Nanobody swaps against a CMP-dCMP deaminase zinc-binding protein

A loop glutamate, a charged residue beside a patch of aromatic side chains, marked the site where a nanobody was modelled against the CMP-dCMP deaminase zinc-binding protein. All structures and effects on binding here were computed, not measured, with each effect judged from a predicted interface.

Target: MPIPPTVRRATDATEFDTAERCAILEVSNSVDDSAVSIARARVAAGVTTAWHRLHGTAERYLIISGEGIVEVGNDLRDTVTAGDVVWIPPDAAQRIINTGDDELLFYAICTPRFEPACYEALD

Starting nanobody: EVQLVESGGGLVQPGRSLTLSCAASGFDFSTYEMGWYRQAPGKQRELVAAIIGSSTNYADSVKGRFTISRDNAKNSIYLQMNSLRPEDTALYYCAAREGYTPDAIYWGQGTQVTVSS

Co-folded model of the target and the binder:
Amino acid sequence: MPIPPTVRRATDATEFDTAERCAILEVSNSVDDSAVSIARARVAAGVTTAWHRLHGTAERYLIISGEGIVEVGNDLRDTVTAGDVVWIPPDAAQRIINTGDDELLFYAICTPRFEPACYEALD
Amino acid sequence: EVQLVESGGGLVQPGRSLTLSCAASGFDFSTYEMGWYRQAPGKQRELVAAIIGSSTNYADSVKGRFTISRDNAKNSIYLQMNSLRPEDTALYYCAAREGYTPDAIYWGQGTQVTVSS
Repeated sequence: MPIPPTVRRATDATEFDTAERCAILEVSNSVDDSAVSIARARVAAGVTTAWHRLHGTAERYLIISGEGIVEVGNDLRDTVTAGDVVWIPPDAAQRIINTGDDELLFYAICTPRFEPACYEALD
Repeated sequence: EVQLVESGGGLVQPGRSLTLSCAASGFDFSTYEMGWYRQAPGKQRELVAAIIGSSTNYADSVKGRFTISRDNAKNSIYLQMNSLRPEDTALYYCAAREGYTPDAIYWGQGTQVTVSS
């Protein structure tokens, strides 16, 4: 049964820094909407996030502002700017590099929803 | 149950070094993000350093001076603190978090570091 209509308020979430060198604001991620989760990621100028992959979960980066280079597996290395969407299939290694002078801000949209057990840190 | 036990704090002169240790138990250590946080009197608790796998992140104020490391065989993390300054004075906490789970962070009791001439 679908959840009732609601607004997931960004102001109700708390941003936290990660060992992966991005700040995460989890906007929507709950068992009652398991098909998808949405978190905002913020990467400081000149920072490269850590290599990682998500088992069984696909991810999109929807770029809100800033500019960077995204790397997915050995197959993709390309520039991104506001409005771009990066498709990352399940199990693919991923990271993003902030090549700009300002914050790189994007939403990470996972299908199915992100669960900690799917996460694998890579070197 | 989850336990995080810090040690290695103390009183040191500016410019000297300390190594903090945190022994962990009660969870699958190798899969958790581990970190050091600190809280000075009248200040909010702040991230000092975090590690997951071999990836690390440091607060700007400690980059180049502090190094976090991890020993999965001993279920332990360490914080090597070099070139200590009076502003590093704080209660230092070990923390453990499973992935990006904002509500599931575990804290140690803390170990005091005081940098004073």

Trial 1 made S55A/E98L/T101Q in the starting nanobody. Binder Ser55 (CDR2) grazed target Ala19, Arg21 and Ala50; in CDR3, Glu98 rested on target Pro116 and Thr101 brushed it. Predicted binding was higher, and the swaps were kept. Gln101 hydrogen-bonded to target Glu26 and binder Tyr32 met Pro116, perhaps outweighing binder Tyr100's lost bond to target Glu20.

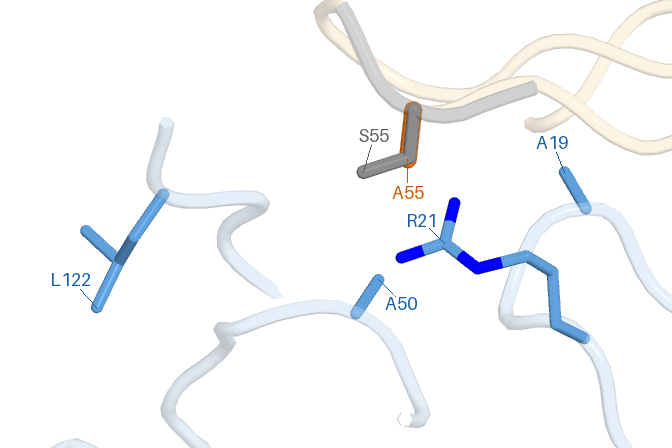
S55A near target Ala19, Arg21 and Ala50, with the old side chain gray, the new one orange and target residues blue. Each close-up shows one of several predicted models, with close polar atoms joined by dashes; the discussion ignores those that don't recur across predictions.

Trial 2 tried I52L/T56I/Y100L. Ile52 lay against target Ala19 and Tyr119, Thr56's backbone bonded to Arg21, and Tyr100 touched Phe16, Ile24, Glu26 and Phe114. The swaps greatly decreased predicted affinity relative to the best design so far. No reliable complex emerged; leucine may have covered too little of the ring's patch.

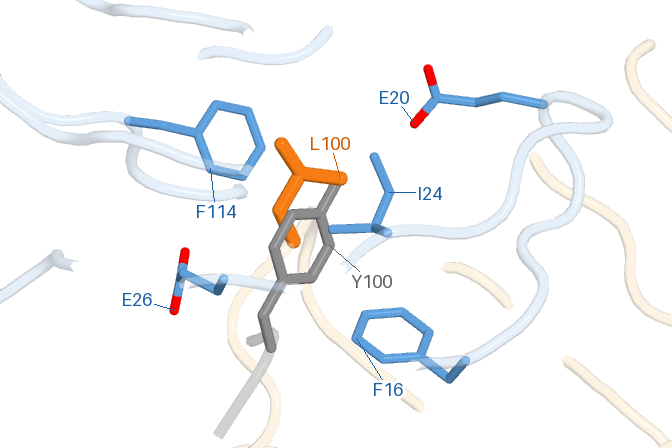
Y100L overlaid on the earlier pose, near target Phe16, Ile24 and Phe114.

Trial 3 tried R97Y/G99E/Y100L. Besides replacing that ring, it changed Arg97, on target Phe16, and Gly99, which skimmed Pro116. The binder was predicted to bind far less tightly. Its placement was uncertain, but losing an aromatic at 100 and adding charge beside a nonpolar patch were plausible causes.

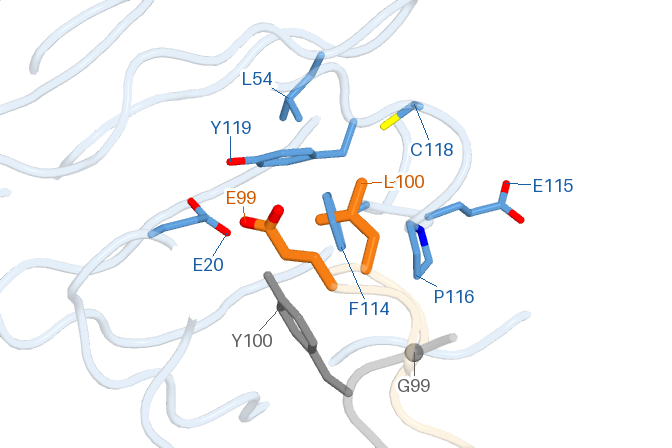
G99E/Y100L overlaid on the earlier pose, near target Phe114, Pro116 and Tyr119.

Trial 4 tried E33L/N57S/Y100N. Alongside Tyr100, it replaced Glu33 (CDR1) and Asn57 (CDR2), which hydrogen-bonded to the target backbone at Ala19 and Thr18 respectively. Predicted binding was much lower. The model found no dependable arrangement, possibly because two polar anchors and the ring went together.

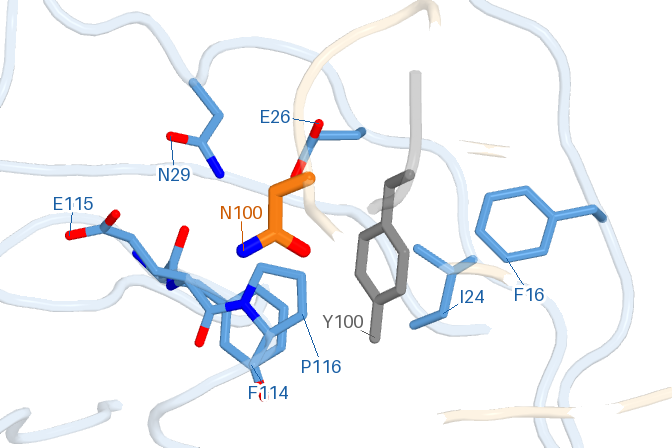
Y100N overlaid on the earlier pose, near target Phe16, Glu26 and Phe114.

Trial 5 tried T31K/E33Y/L98I. Thr31 and Leu98 lightly touched target Pro116, while Glu33 held Thr18 and Ala19. The swaps sharply decreased computed affinity. New contacts could not be assigned, though tyrosine may have been unable to reproduce Glu33's bond to the target backbone.

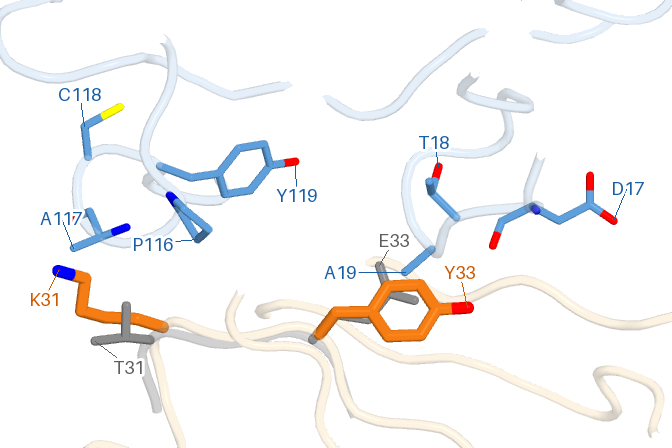
T31K/E33Y overlaid on the earlier pose, near target Thr18, Ala19 and Pro116.

Trial 6 tried E33R/T56S/Y100G, changing residues that met target Ala19, Arg21 and the Phe114 patch respectively. The binder was expected to bind far less tightly. It had no trustworthy placement; the charge reversal and the loss of a whole side chain were both suspects.

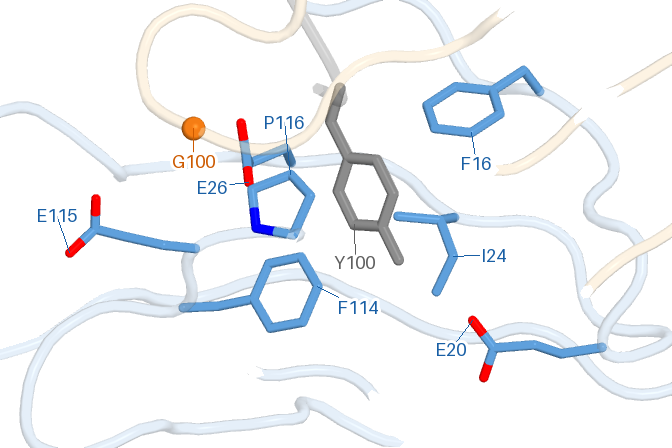
Y100G overlaid on the earlier pose, near target Phe16, Ile24 and Phe114.

Trial 7 tried D28T/G99V/D103Q. Gly99 skimmed target Pro116, and neither aspartate made lasting contact. Predicted binding was higher, making this the best design so far. Val99 settled against target Pro116 and Tyr119, binder Leu98 closed on Pro116, and binder Arg97 bonded to the backbone of target Asp17. Valine probably filled a nonpolar gap, although removing two negative charges may also have helped.

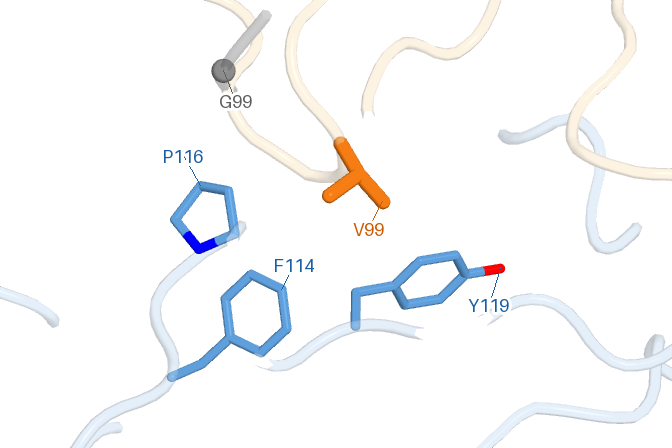
G99V near target Phe114, Pro116 and Tyr119, with the old binder overlaid on the new pose.

Trial 8 tried L98Y/Y100N/P102G. Leu98 rested on target Pro116 and Pro102 on Phe16; Tyr100 now bonded to Glu20 and touched Thr18, Phe114 and Tyr119. The swaps decreased predicted affinity. Tyr98 stayed on Pro116, and Asn100 kept the Glu20 bond and Phe114 but lost Thr18 and Tyr119, while Gly102 hardly reached Phe16. Reduced packing was the likely cost.

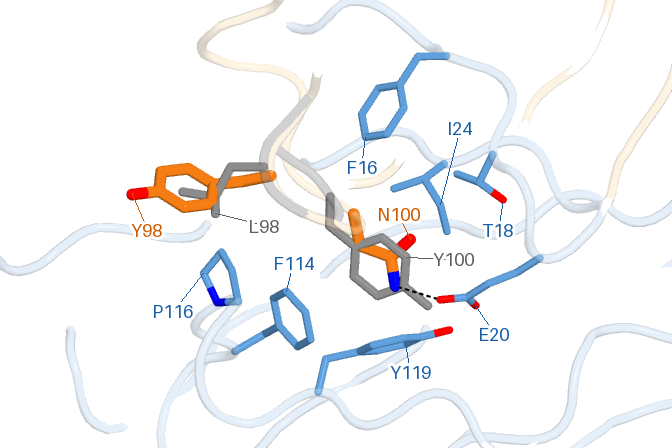
L98Y/Y100N near target Glu20, Phe114 and Pro116.

Trial 9 tried R97W/Y100Q. Arg97 engaged target Phe16 and the Asp17 backbone, and Tyr100 spanned Glu20 and the aromatic patch. The binder was predicted to bind much less tightly. No clear complex formed in the model; tryptophan may have lacked arginine's flexible reach, and glutamine the ring's broad face.

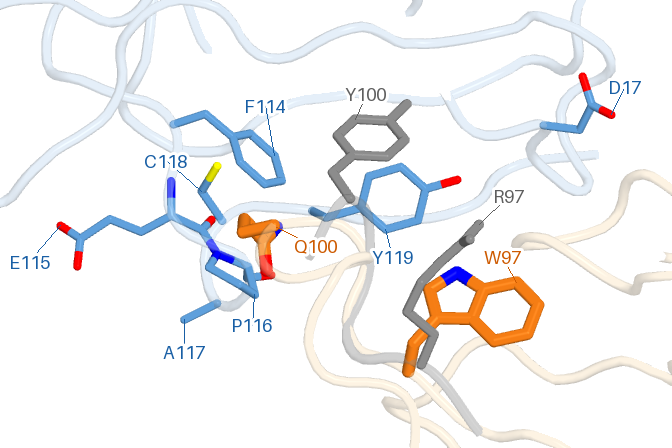
R97W/Y100Q overlaid on the earlier pose, near target Asp17, Phe114 and Tyr119.

Trial 10 tried N57Y/Y100L/P102L. Asn57 bonded to the backbone of target Thr18, Tyr100 bonded to Glu20, and Pro102 lay on Phe16. Computed binding was far lower. The geometry was unresolved, but two hydrogen bonds and proline's stiffening of the loop may have been lost.

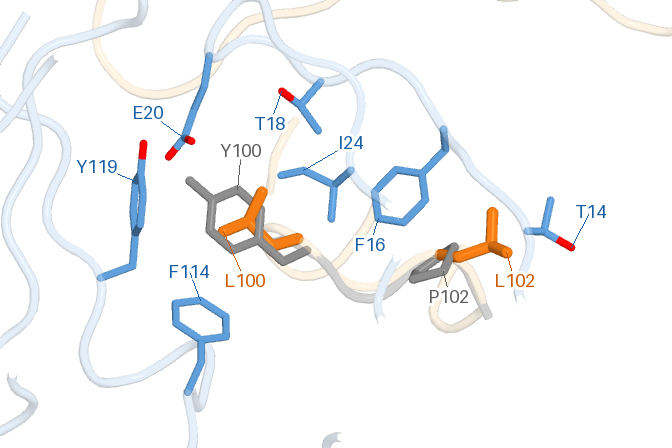
Y100L/P102L near target Phe16, Glu20 and Phe114.

Trial 11 tried A50W/S54H/V99F. Binder Ala50 sat against target Ala19, Ser54 against Asp123, and Val99 against Pro116 and Tyr119. The swaps greatly decreased predicted affinity. No reliable contacts emerged; since all three side chains grew, crowding seemed likely.

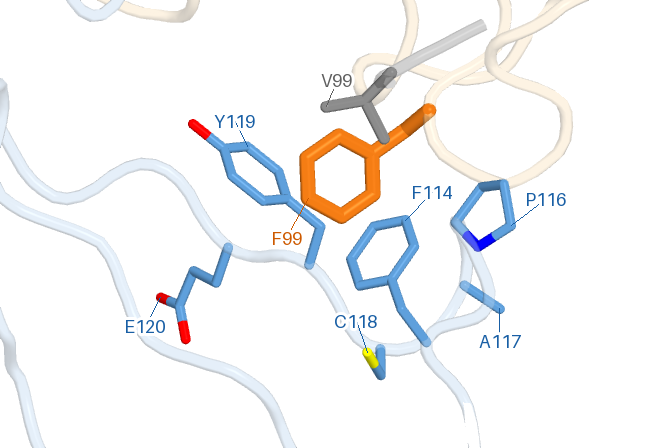
V99F overlaid on the earlier pose, near target Phe114, Pro116 and Tyr119.

Trial 12 tried A55S/L98F. Ala55 brushed target Ala19, Arg21, Ala50 and Asp123, and Leu98 rested on Pro116. The binder was expected to bind far less tightly. Its position was uncertain, and the contacts offered no explanation, since earlier complexes had accommodated both serine at 55 and an aromatic at 98.

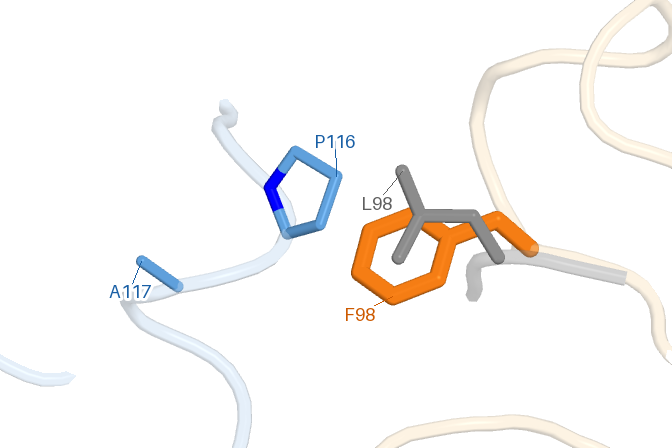
L98F overlaid on the earlier pose, near target Pro116 and Ala117.

Trial 13 tried A50M/A55W/Q101V. Both binder alanines lay by target Ala19, and Gln101 now leaned on Pro116. Predicted binding was much lower. The model could not place the binder with confidence; as with tryptophan, added bulk at binder position 50 may have crowded Ala19.

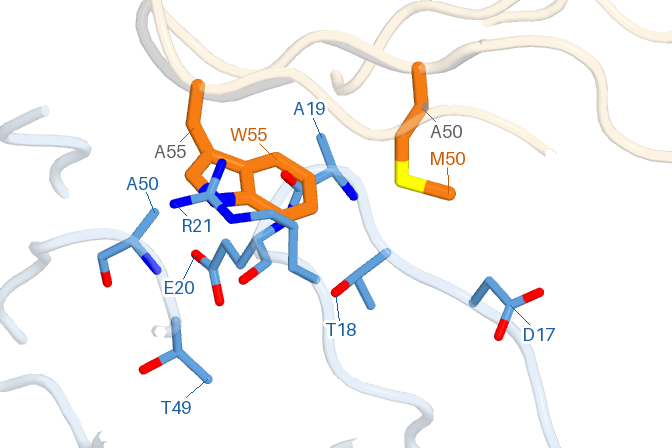
A50M/A55W overlaid on the earlier pose, near target Thr18, Ala19 and Arg21.

Trial 14 tried A104P/I105L, at two CDR3 positions with no persistent target contact. The swaps increased predicted affinity and were carried forward. Neither new residue engaged the target, but binder Val99 shifted from target Pro116 to Phe114, and binder Tyr100 from Thr18 to Ile24. The benefit was presumably indirect, through the loop's shape.

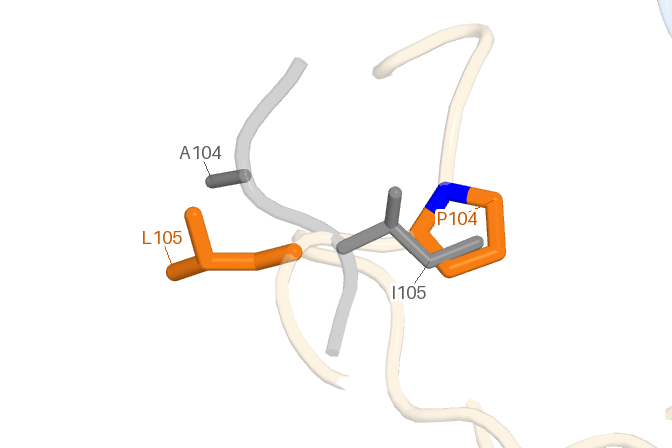
A104P/I105L with the old binder overlaid on the new pose and no target residue near enough to draw.

Trial 15 tried L98E/V99G/Q101T, restoring three starting residues. Leu98 touched target Pro116, Val99 touched Phe114 and Tyr119, and Gln101 grazed Phe16, Glu26 and Pro116. The binder was predicted to bind less tightly. Glu98 and Thr101 met Pro116, but Gly99 scarcely reached the aromatics. Target Glu20 also lost its bond to binder Tyr100 and lay near binder Glu33, so thinner packing and charge repulsion may both have contributed.

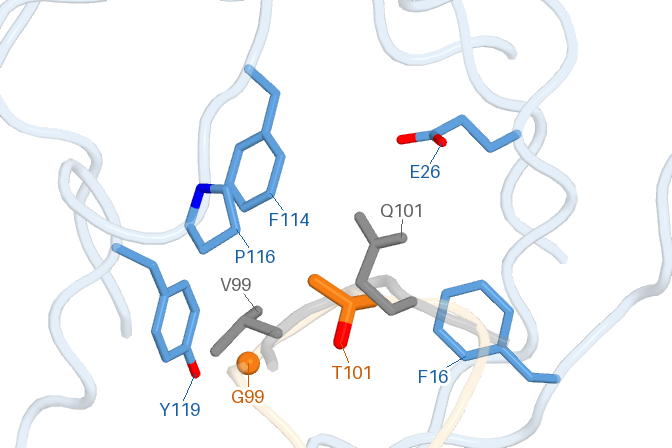
V99G/Q101T near target Phe114, Pro116 and Tyr119.

Trial 16 tried S54V/Y100N. Ser54 skimmed target Asp123; Tyr100 bonded to Glu20 and covered Ile24, Phe114 and Tyr119. Computed binding was far lower. Val54 met Asp123, while Asn100 bonded to Glu26 and touched Phe114 and Pro116, leaving Glu20, Ile24 and Tyr119. Binder Arg97 also lost its bond to target Asp17. The small amide apparently could not stand in for the ring.

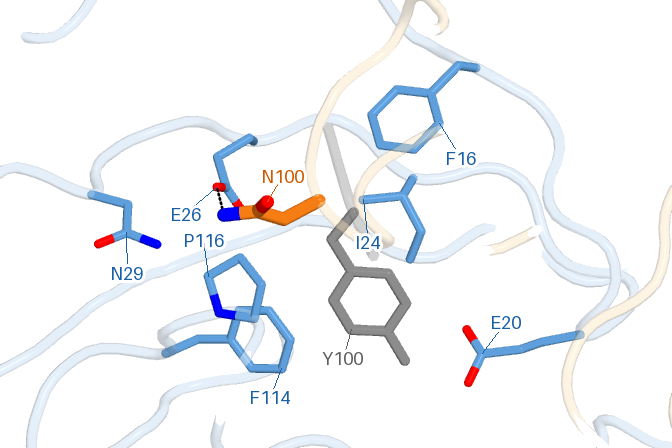
Y100N near target Glu20, Glu26, Phe114 and Pro116.

Trial 17 tried I52K/A55W/Y100F. Ile52 lay on target Ala19 and Tyr119, Ala55 brushed Ala19, and Tyr100 bonded to Glu20. The swaps decreased predicted affinity. Lys52 formed a salt bridge with Glu20, Trp55 covered Asp17 to Ala19, and Phe100 kept the ring's packing without its hydrogen bond. Binder Glu33 and Ala50 lost target Ala19, suggesting that the new contacts displaced more useful ones.

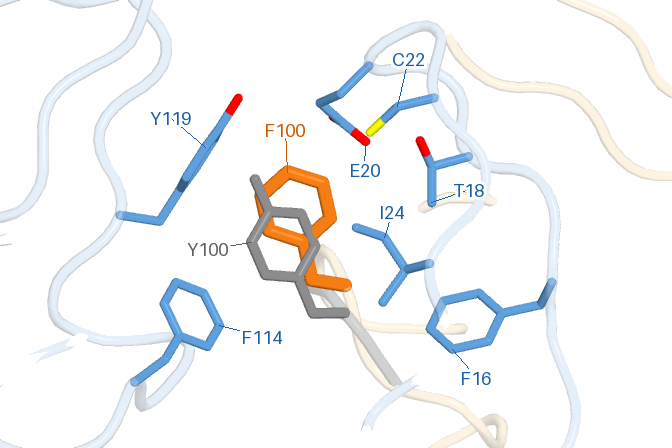
Y100F near target Glu20, Ile24, Phe114 and Tyr119.

Trial 18 tried Y100F/Q101D. Tyr100 held target Glu20 and the aromatic patch, and Gln101 grazed Phe16, Glu26 and Pro116. The binder was predicted to bind far less tightly. Phe100 lost the Glu20 bond and Tyr119, and Asp101 only brushed Phe16. The missing hydroxyl, a new acid near an acidic surface, or both could have been responsible.

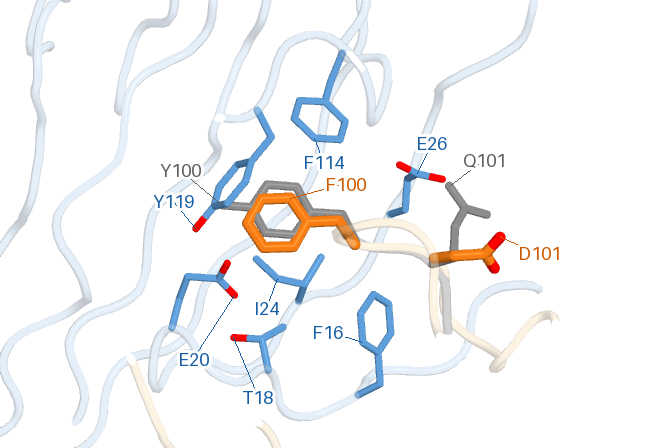
Y100F/Q101D near target Phe16, Glu20, Glu26 and Phe114.

The best design overall came from trial 14 and carried D28T/S55A/E98L/G99V/T101Q/D103Q/A104P/I105L. Its interface was confidently modelled, and its predicted binding was far stronger than the starting nanobody's.

Final nanobody: EVQLVESGGGLVQPGRSLTLSCAASGFTFSTYEMGWYRQAPGKQRELVAAIIGSATNYADSVKGRFTISRDNAKNSIYLQMNSLRPEDTALYYCAARLVYQPQPLYWGQGTQVTVSS

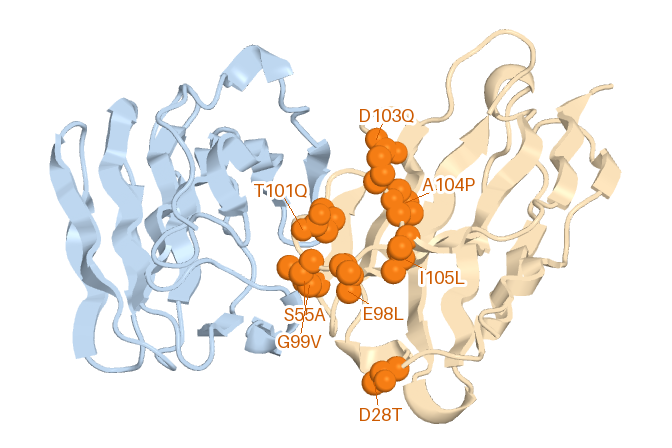
The final complex, with the target pale blue, the binder pale orange and side chains that differ from the start as orange spheres.

The predictions favored a CDR3 that laid nonpolar surface on the target: Leu98 on Pro116, Val99 on Phe114 and Tyr119, and Pro102 on Phe16. At binder position 100 they favored tyrosine, offering a ring to target Ile24, Phe114 and Tyr119 and a hydroxyl to Glu20. Every variant replacing it fared worse, though none changed it alone.

Along target Asp17 to Arg21, the predictions favored hydrogen bonds to the backbone from binder Arg97, Asn57 and Glu33, plus one from binder Thr56's backbone to Arg21. Binder Leu47 covered Asp17, and a small Ala50 and an aliphatic Ile52 enclosed Ala19. As far as combined swaps could show, the things to avoid in the binder were bulk at position 50, replacement of those polar anchors, acids at 98, 99 or 101, and loss of Tyr100.